# Mutational analysis of a minibinder against a Knr4/Smi1-like protein

The target was a Knr4/Smi1-like domain-containing protein from Chloroflexales.

Target sequence: MKYKHLLTEIDRDIRTIGRTLQPGCTRDQLDQLIQKVQNELGAKLPEGYIEFLSYTDGLLYNGLMIYASNESFLQGRQDLSVWGIIEANILHRSDPFYNDFLVFGQGNMDYYTLHLPDDSYRIIDRVPGNVIDILPSFDDLIVQAIEDHL

Starting minibinder: GKKPLREVFKKIFKSVREFYKNEDDRQKMNEVVEAIYEEYARILREKAGTKDRNAKSEMDDEEFEELLKVLEKRLKPIDADFFEFLKKKLLQ

Structure prediction before any mutation:
Amino acid sequence: MKYKHLLTEIDRDIRTIGRTLQPGCTRDQLDQLIQKVQNELGAKLPEGYIEFLSYTDGLLYNGLMIYASNESFLQGRQDLSVWGIIEANILHRSDPFYNDFLVFGQGNMDYYTLHLPDDSYRIIDRVPGNVIDILPSFDDLIVQAIEDHL
Amino acid sequence: GKKPLREVFKKIFKSVREFYKNEDDRQKMNEVVEAIYEEYARILREKAGTKDRNAKSEMDDEEFEELLKVLEKRLKPIDADFFEFLKKKLLQ
């Protein structure tokens, strides 16, 4: 997990305002999510994202949202929620362009994605959908997403 | 000189994060972020709508001054203190 130290820093920061990182998913939650993503989105959930969710079930920080196993309220802030990955992707796929993607999250200007046809991790602009960067792994994608919002 | 559109807006969004470090002003922060994003999207769609398939996503000094005027009009009613903070950051 290349991003573990970044999550530790985020947790320290948000504790100053009464929040904590979301609890990690249980194995049963992850097993159910893997099946649902295959069934509803036609995608194999990447091992890197599964590992992320086992550590923290989604993230909302400084305009970055990494989707969770299910929509849920933030720890310490019942007025805020993180979106579920399935519901988010169903919404994005109202534009057929996004049928080719599994979207893990969104930032101020970008989506953080897996391009399903070639199995590449891509940062794309939320407005026109052009490629901003291609990353070699899920971990590199998340490191860049977090660093973009520090 | 010309500046990449994304770099200009990265600086604007960074200024939002710096000014609203805690989430106590959630409503104002959300309104500010939405207004900024709408301007980003409008400008980018204008440029993408040209006949030049590779239309540059850049902003010259004249476009930047117009952006500041638009942001003043949109952001001051939401949070005037934030707009003054943003203006200082962008004109450094």
């Amino acid at each position: 997990m290349k991003y573990k130290h970044l999550l530790t820093e985020i947790d320290r920061d948000i504790r100053t305002i009464g929040r904590t990182l979301q609890p990690g998913c249980t194995r049963d939650q992850l097993d159910q999510l893997i099946q649902k993503v295959q069934n509803e989105l036609g995608a194999k959930l990447p091992e890197g994202y599964i590992e992320f969710l086992s550590y923290t079930d989604g993230l909302l920080y400084n305009g970055l949202m990494i989707y969770a196993s299910n929509e849920s309220f933030l720890q310490g802030r019942q007025d805020l929620s993180v979106w579920g990955i399935i519901e988010a992707n169903i919404l994005h796929r109202s534009d057929p362009f996004y049928n080719d993607f599994l979207v893990f999250g969104q930032g101020n200007m970008d989506y953080y994605t897996l391009h399903l046809p070639d199995d590449s991790y891509r940062i794309i602009d939320r407005v026109p959908g052009n490629v901003i960067d291609i990353l070699p792994s899920f971990d590199d994608l998340i490191v860049q997403a977090i660093e973009d919002h520090l | 000189g010309k500046k990449p559109l994304r770099e200009v807006f990265k600086k604007i969004f960074k200024s939002v994060r710096e000014f609203y470090k805690n989430e106590d002003d959630r409503q104002k922060m959300n309104e500010v972020v939405e207004a900024i994003y709408e301007e980003y999207a409008r400008i980018l769609r204008e440029k993408a709508g040209t006949k030049d398939r590779n239309a540059k996503s850049e902003m010259d000094d004249e476009e930047f001054e117009e952006l500041l005027k638009v942001l003043e009009k949109r952001l001051k009613p939401i949070d005037a203190d934030f707009f003054e903070f943003l203006k200082k950051k962008l004109l450094q």

All structures and binding effects reported here were computed, not measured.

## 1. Tyr37Phe/Arg53Asp

This mutant was predicted to improve binding and became the current lead. In the binder's second helix, Phe37 lay against target Arg126 and Val127 as tyrosine had, so the hydroxyl appeared dispensable. Loop position 53 made no lasting contact with either side chain. The contacts therefore did not explain the gain.

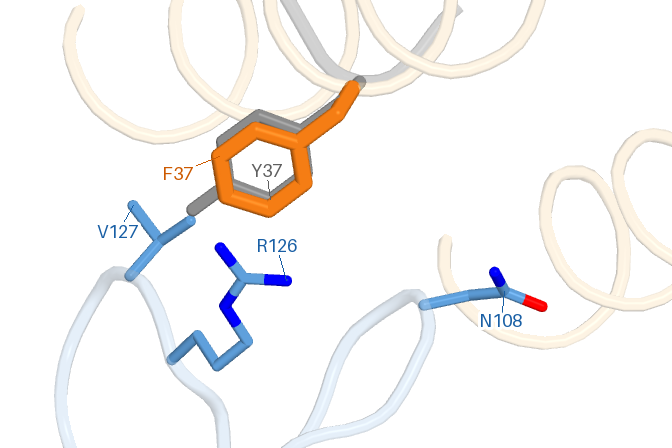
Tyr37Phe beside target Asn108, Arg126 and Val127, with the old side chain gray, the new one orange and target residues blue. Throughout, dashed lines are the polar contacts of just the one model drawn; the text counts only contacts that most of the models share.

## 2. Asp52Gly/Asn54Ser/Asp60Ser

Predicted affinity rose, and these mutations were carried forward in the current lead. Binder loop positions 52 and 54 had previously made no stable contact. Now Gly52 grazed target Pro128 and Asn130, while Ser54 hydrogen-bonded to target Asp125 and Asn130, engaging the latter through a backbone bond too. Binder Asp53 also gained a hydrogen bond to Asn130, whereas Ser60, in a strand, stayed out of contact. Smaller, uncharged side chains may have let the loop settle near the acidic Asp125, although no mutation could be credited alone.

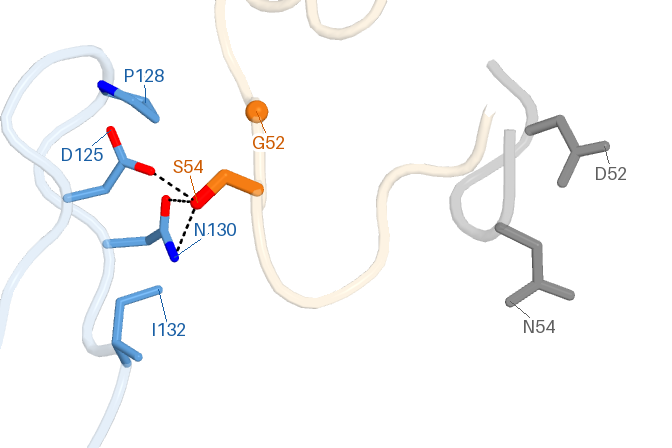
Asn54Ser and Asp52Gly near target Asp125, Pro128, Asn130 and Ile132, with the old binder superimposed on the new pose.

## 3. Lys10Asn/Phe13Leu/Arg26Phe

The mutant was inferior to the current lead by the score. In the first helix, Asn10 still met target Met109, and Leu13 still met Asn108 and Met109. In the second, Phe26 removed a positive charge near target Arg19, kept the contact with Leu80 and added one with Arg77. That apparent benefit may have been outweighed by poorer coverage of Met109 by the shorter side chains.

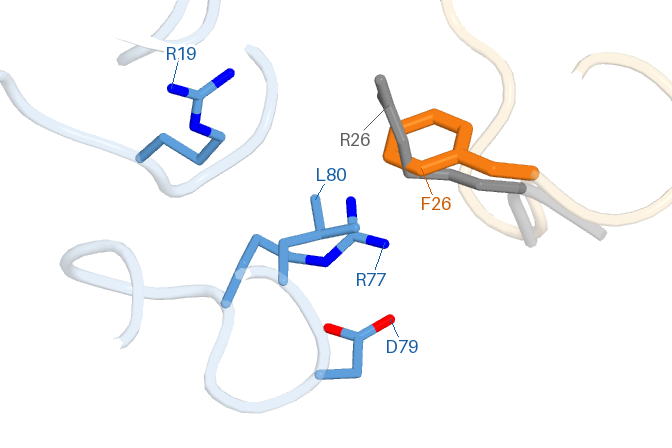
Arg26Phe near target Arg19, Arg77, Asp79 and Leu80.

## 4. Tyr40Phe/Ala55Leu

The predicted effect was strongly negative. Tyr40, in the second helix, had rested against target Met109, Asp125 and Val127 and hydrogen-bonded to Asp125. Phenylalanine, lacking the hydroxyl, retained only Met109. In the loop, Leu55 pressed against target Ile132, which alanine had merely brushed. The binder also lost the Arg6 salt bridge to Asp125, the Leu44 contact with Val127 and the Asp53 bond to Asn130, suggesting a wider loosening.

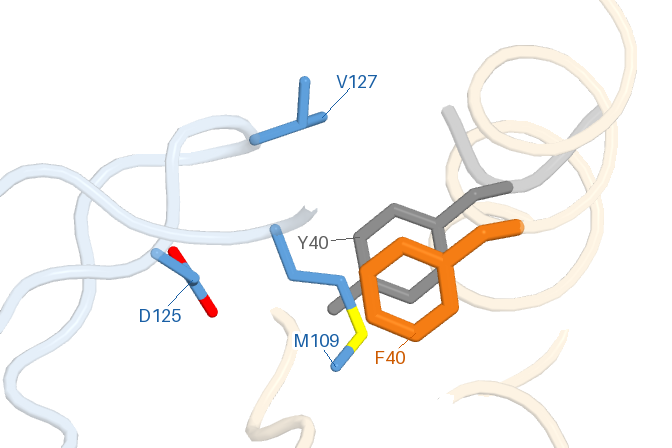
Tyr40Phe beside target Met109, Asp125 and Val127.

## 5. Tyr40Phe/Arg45Ser/Asp53Glu

Predicted affinity fell sharply. Phe40 again kept only target Met109, Ser45 lost arginine's contact with Val127, and Glu53 skimmed Asn130 without hydrogen-bonding. Binder Arg6 lost its bridge to Asp125, and Leu44 left Val127 and Pro128. New links from binder Glu23 to target Ile17 and Arg77, and a backbone bond between Gly52 and Asn130, evidently did not compensate.

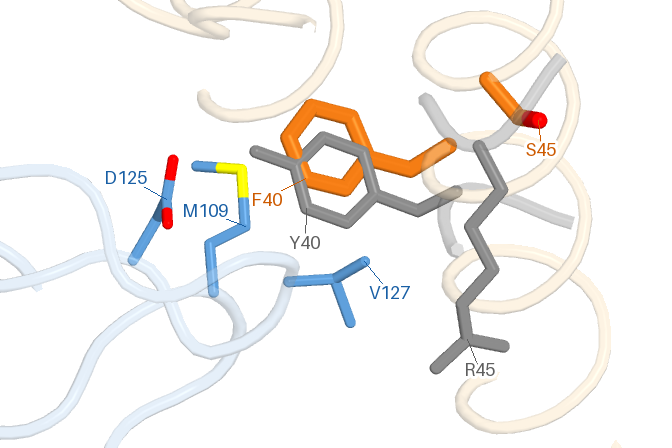
Tyr40Phe and Arg45Ser near target Met109, Asp125 and Val127.

## 6. Phe37Tyr/Tyr40Arg/Asp53Arg

These mutations were predicted to impair binding relative to the current lead. Tyr37 preserved the contacts with target Arg126 and Val127. Arg40 stayed against Met109 and formed a salt bridge with Asp125, but did not reach Val127. Arg53 exchanged the Asn130 hydrogen bond for contact with target Pro128. Binder Leu44 lost Pro128, and Ser54 lost its Asp125 bond and its backbone bond with Asn130. Charge pairing may have replaced only part of what Tyr40 supplied.

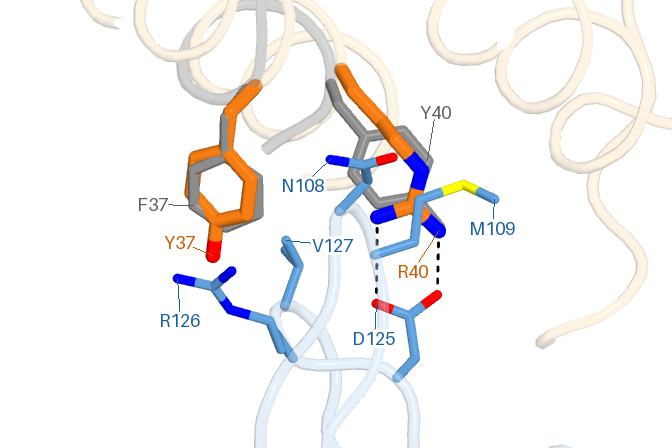
Tyr40Arg and Phe37Tyr near target Asn108, Met109, Asp125, Arg126 and Val127.

## 7. Phe37Tyr/Tyr40Met/Asp53Arg

By the score, this mutant was far inferior to the current lead. Met40 touched only target Met109, Tyr37 kept its partners, and Arg53 only grazed Gly129 and Asn130. Binder Arg6 and Ser54 lost their bonds to Asp125, and Leu44 lost Pro128. The mutant differed from the preceding one only at position 40, so its larger deficit suggested that a side chain able to bond with Asp125 mattered there.

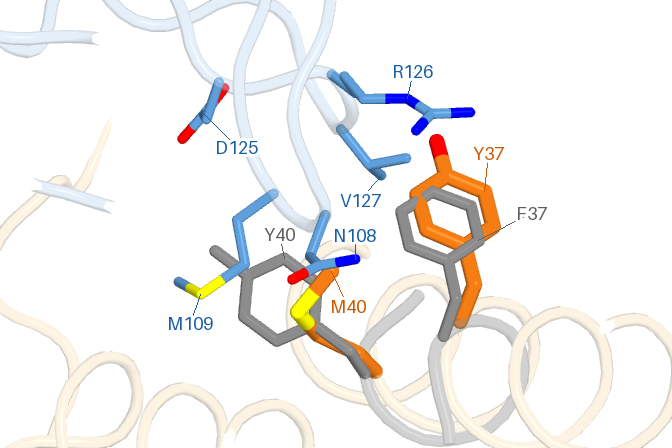
Tyr40Met and Phe37Tyr near target Asn108, Met109, Asp125, Arg126 and Val127.

## 8. Lys10Tyr/Arg45Leu/Ala55Trp

The combination was predicted to diminish binding greatly. Tyr10 and Leu45 maintained the contacts with target Met109 and Val127, respectively. Trp55, however, leaned on target Asn130, while binder Asp53 lost its bond to that residue and Ser54 lost both its Asp125 bond and its backbone bond with Asn130. The bulky indole may have displaced the loop.

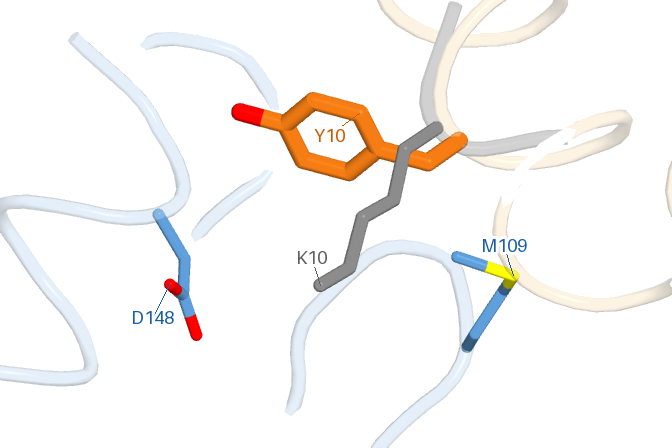
Lys10Tyr beside target Met109 and Asp148.

## 9. Lys10Tyr/Arg17Asn/Ser54His

The predicted effect was negative. Tyr10 kept target Met109 and added Asp148. Arg17, in the first helix, had lain against target Asn62 and His149 and hydrogen-bonded to Asn108. The shorter asparagine reached only Asn62, bonding to its backbone. His54 traded all of serine's hydrogen bonds for contact with target Pro128, and binder Asp53 released Asn130. Either the helix or the loop changes could have accounted for the decline.

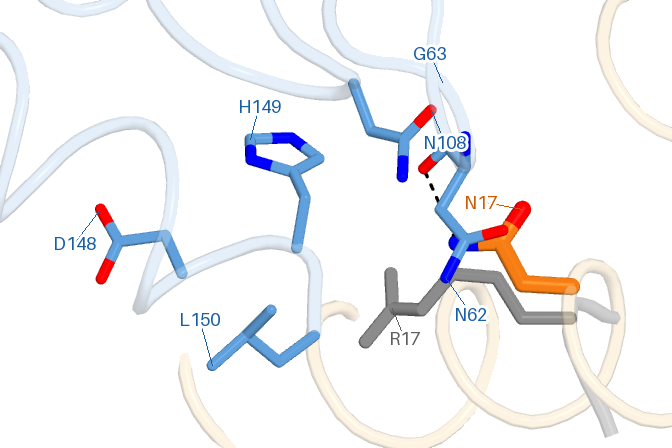
Arg17Asn near target Asn62, Asn108 and His149.

## 10. Arg6Gln/Asp53Gln/Ala55Tyr

Predicted affinity dropped steeply. The mutant could not be placed reliably on the target, so its contacts were unknown. In the current lead, Arg6 of the first helix bridged target Asp110 and Asp125 and rested against Ile132. Neutral glutamine could not supply that charge, although altering Asp53 and enlarging Ala55 may also have disturbed the loop.

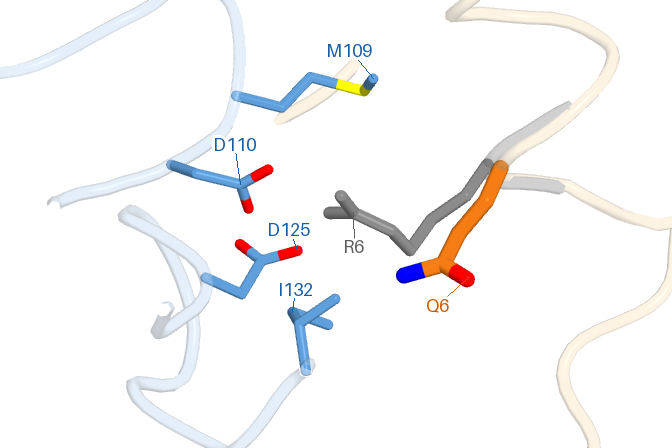
Arg6Gln near target Met109, Asp110, Asp125 and Ile132, with the mutant superimposed on the earlier design's pose.

## 11. Arg17Gln/Asp24Ile/Asp53Tyr

This mutant was predicted to impair binding severely. Gln17, like asparagine, bonded to the backbone of target Asn62 but lost Asn108 and His149. Ile24, in a loop, gave up aspartate's salt bridge and backbone hydrogen bond with target Arg77. Tyr53 lay against target Pro128 instead of bonding to Asn130, and binder Ser54 lost all its hydrogen bonds. Polar interactions thus disappeared in three regions, whose contributions could not be separated.

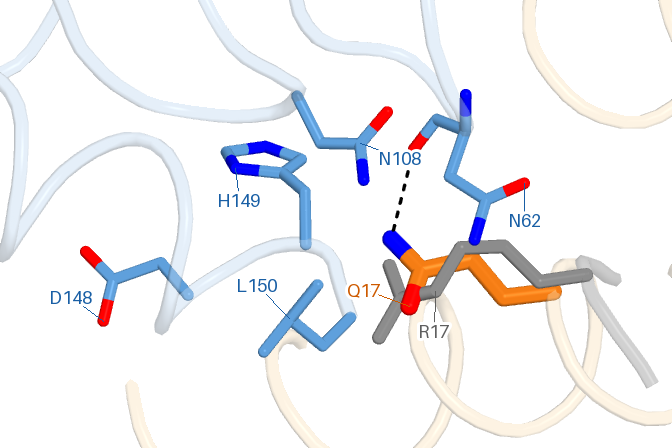
Arg17Gln near target Asn62, Asn108 and His149.

## 12. Arg6Thr/Lys10His/Phe13Tyr

The mutant proved far inferior by the score. No dependable binding geometry emerged. The mutations changed successive turns of the first helix that had faced target Asp110, Asp125, Met109 and Asn108. Both mutants lacking Arg6 had now behaved this way, implicating its salt bridges, though each carried other mutations.

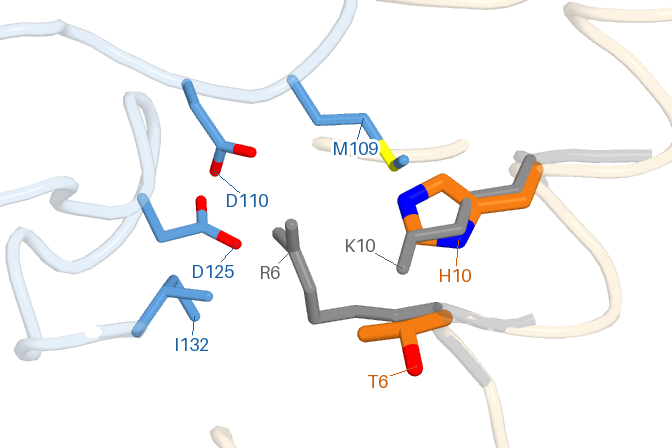
Arg6Thr and Lys10His near target Met109, Asp110, Asp125 and Ile132, with the mutant superimposed on the earlier design's pose.

## 13. Met29Glu/Tyr40Phe

A large fall in predicted affinity followed. Position 29, in the second helix, engaged the target with neither side chain. Phe40 retained only target Met109, while binder Arg6 lost its Asp125 bridge and Leu44 lost Val127 and Pro128. The missing hydroxyl was the likelier cause.

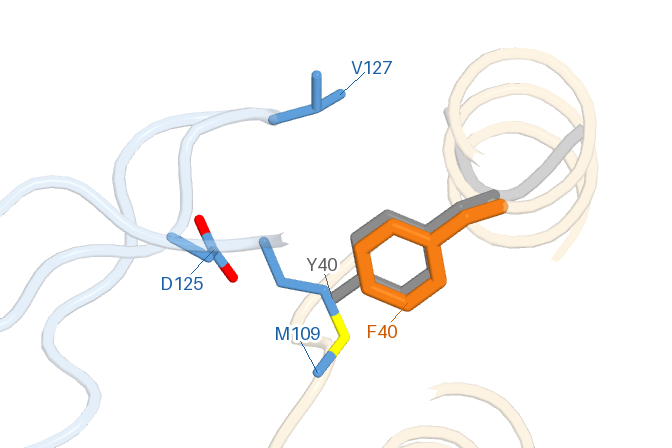
Tyr40Phe with target Met109, Asp125 and Val127.

## 14. Tyr40Phe/Ile43Val

This pair was predicted to diminish binding substantially. Shortening Ile43 in the second helix changed no direct contact, but Phe40 again lost target Asp125 and Val127. Binder Gly52 gained a backbone bond with target Asn130, yet Asp53 released that residue, Arg6 lost its Asp125 bridge and Leu44 left Pro128.

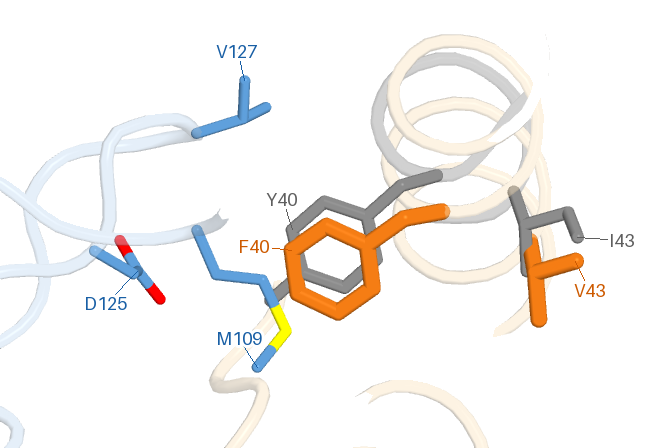
Tyr40Phe and Ile43Val near target Met109, Asp125 and Val127.

## 15. Val33Asn/Tyr40Phe

The predicted effect was markedly negative. Asn33, in the second helix, brushed target Asn108, which valine had not, and binder Gly52 gained the backbone bond with Asn130. However, Phe40 held only Met109, and binder Leu44 lost Val127 and Pro128. The Arg6 bridge to Asp125 vanished, as in every Phe40 mutant, suggesting that the tyrosine hydroxyl organized the surrounding contacts.

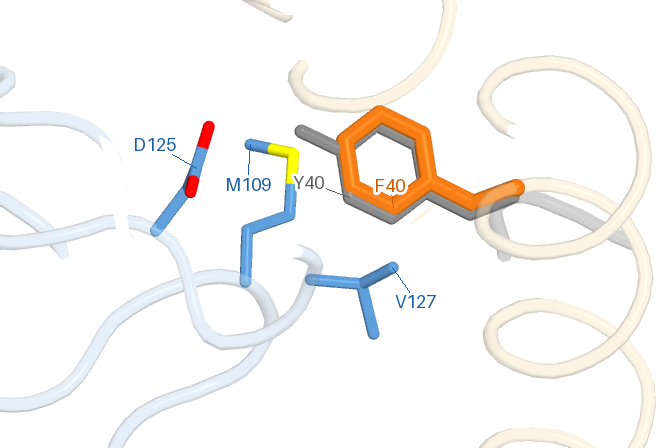
Tyr40Phe near target Met109, Asp125 and Val127.

## The resulting design and the target's preferences

The best design was mutant 2, carrying Tyr37Phe/Asp52Gly/Arg53Asp/Asn54Ser/Asp60Ser. It was superior to the starting binder by the score, and its interface was modelled with confidence.

Final sequence: GKKPLREVFKKIFKSVREFYKNEDDRQKMNEVVEAIFEEYARILREKAGTKGDSAKSEMSDEEFEELLKVLEKRLKPIDADFFEFLKKKLLQ

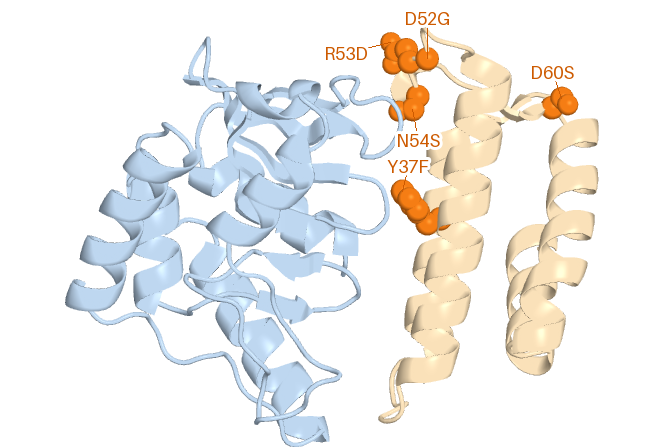
The final complex, with the target pale blue, the binder pale orange and side chains differing from the start as orange spheres.

The predictions favored a binder that surrounded target Asp125 with complementary groups: the hydroxyls of Tyr40 and Ser54, and the positive charge of Arg6, which also reached Asp110. The evidence was strongest for Tyr40. They also favored a compact Gly52–Asp53–Ser54–Ala55 loop bonding to target Asn130.

Around this polar centre, the preferred design covered target Met109 with Lys10 and Phe13, and Val127 with Phe37, Ala41, Leu44 and Arg45, using rings and aliphatic chains. A long Arg17 reached target Asn108 and His149, and an acidic Asp24 paired with Arg77, although neither was tested alone.

The predictions argued against a purely nonpolar side chain at binder position 40, loss of charge at 6 or 24, shorter side chains at 17, and added bulk at 53 to 55.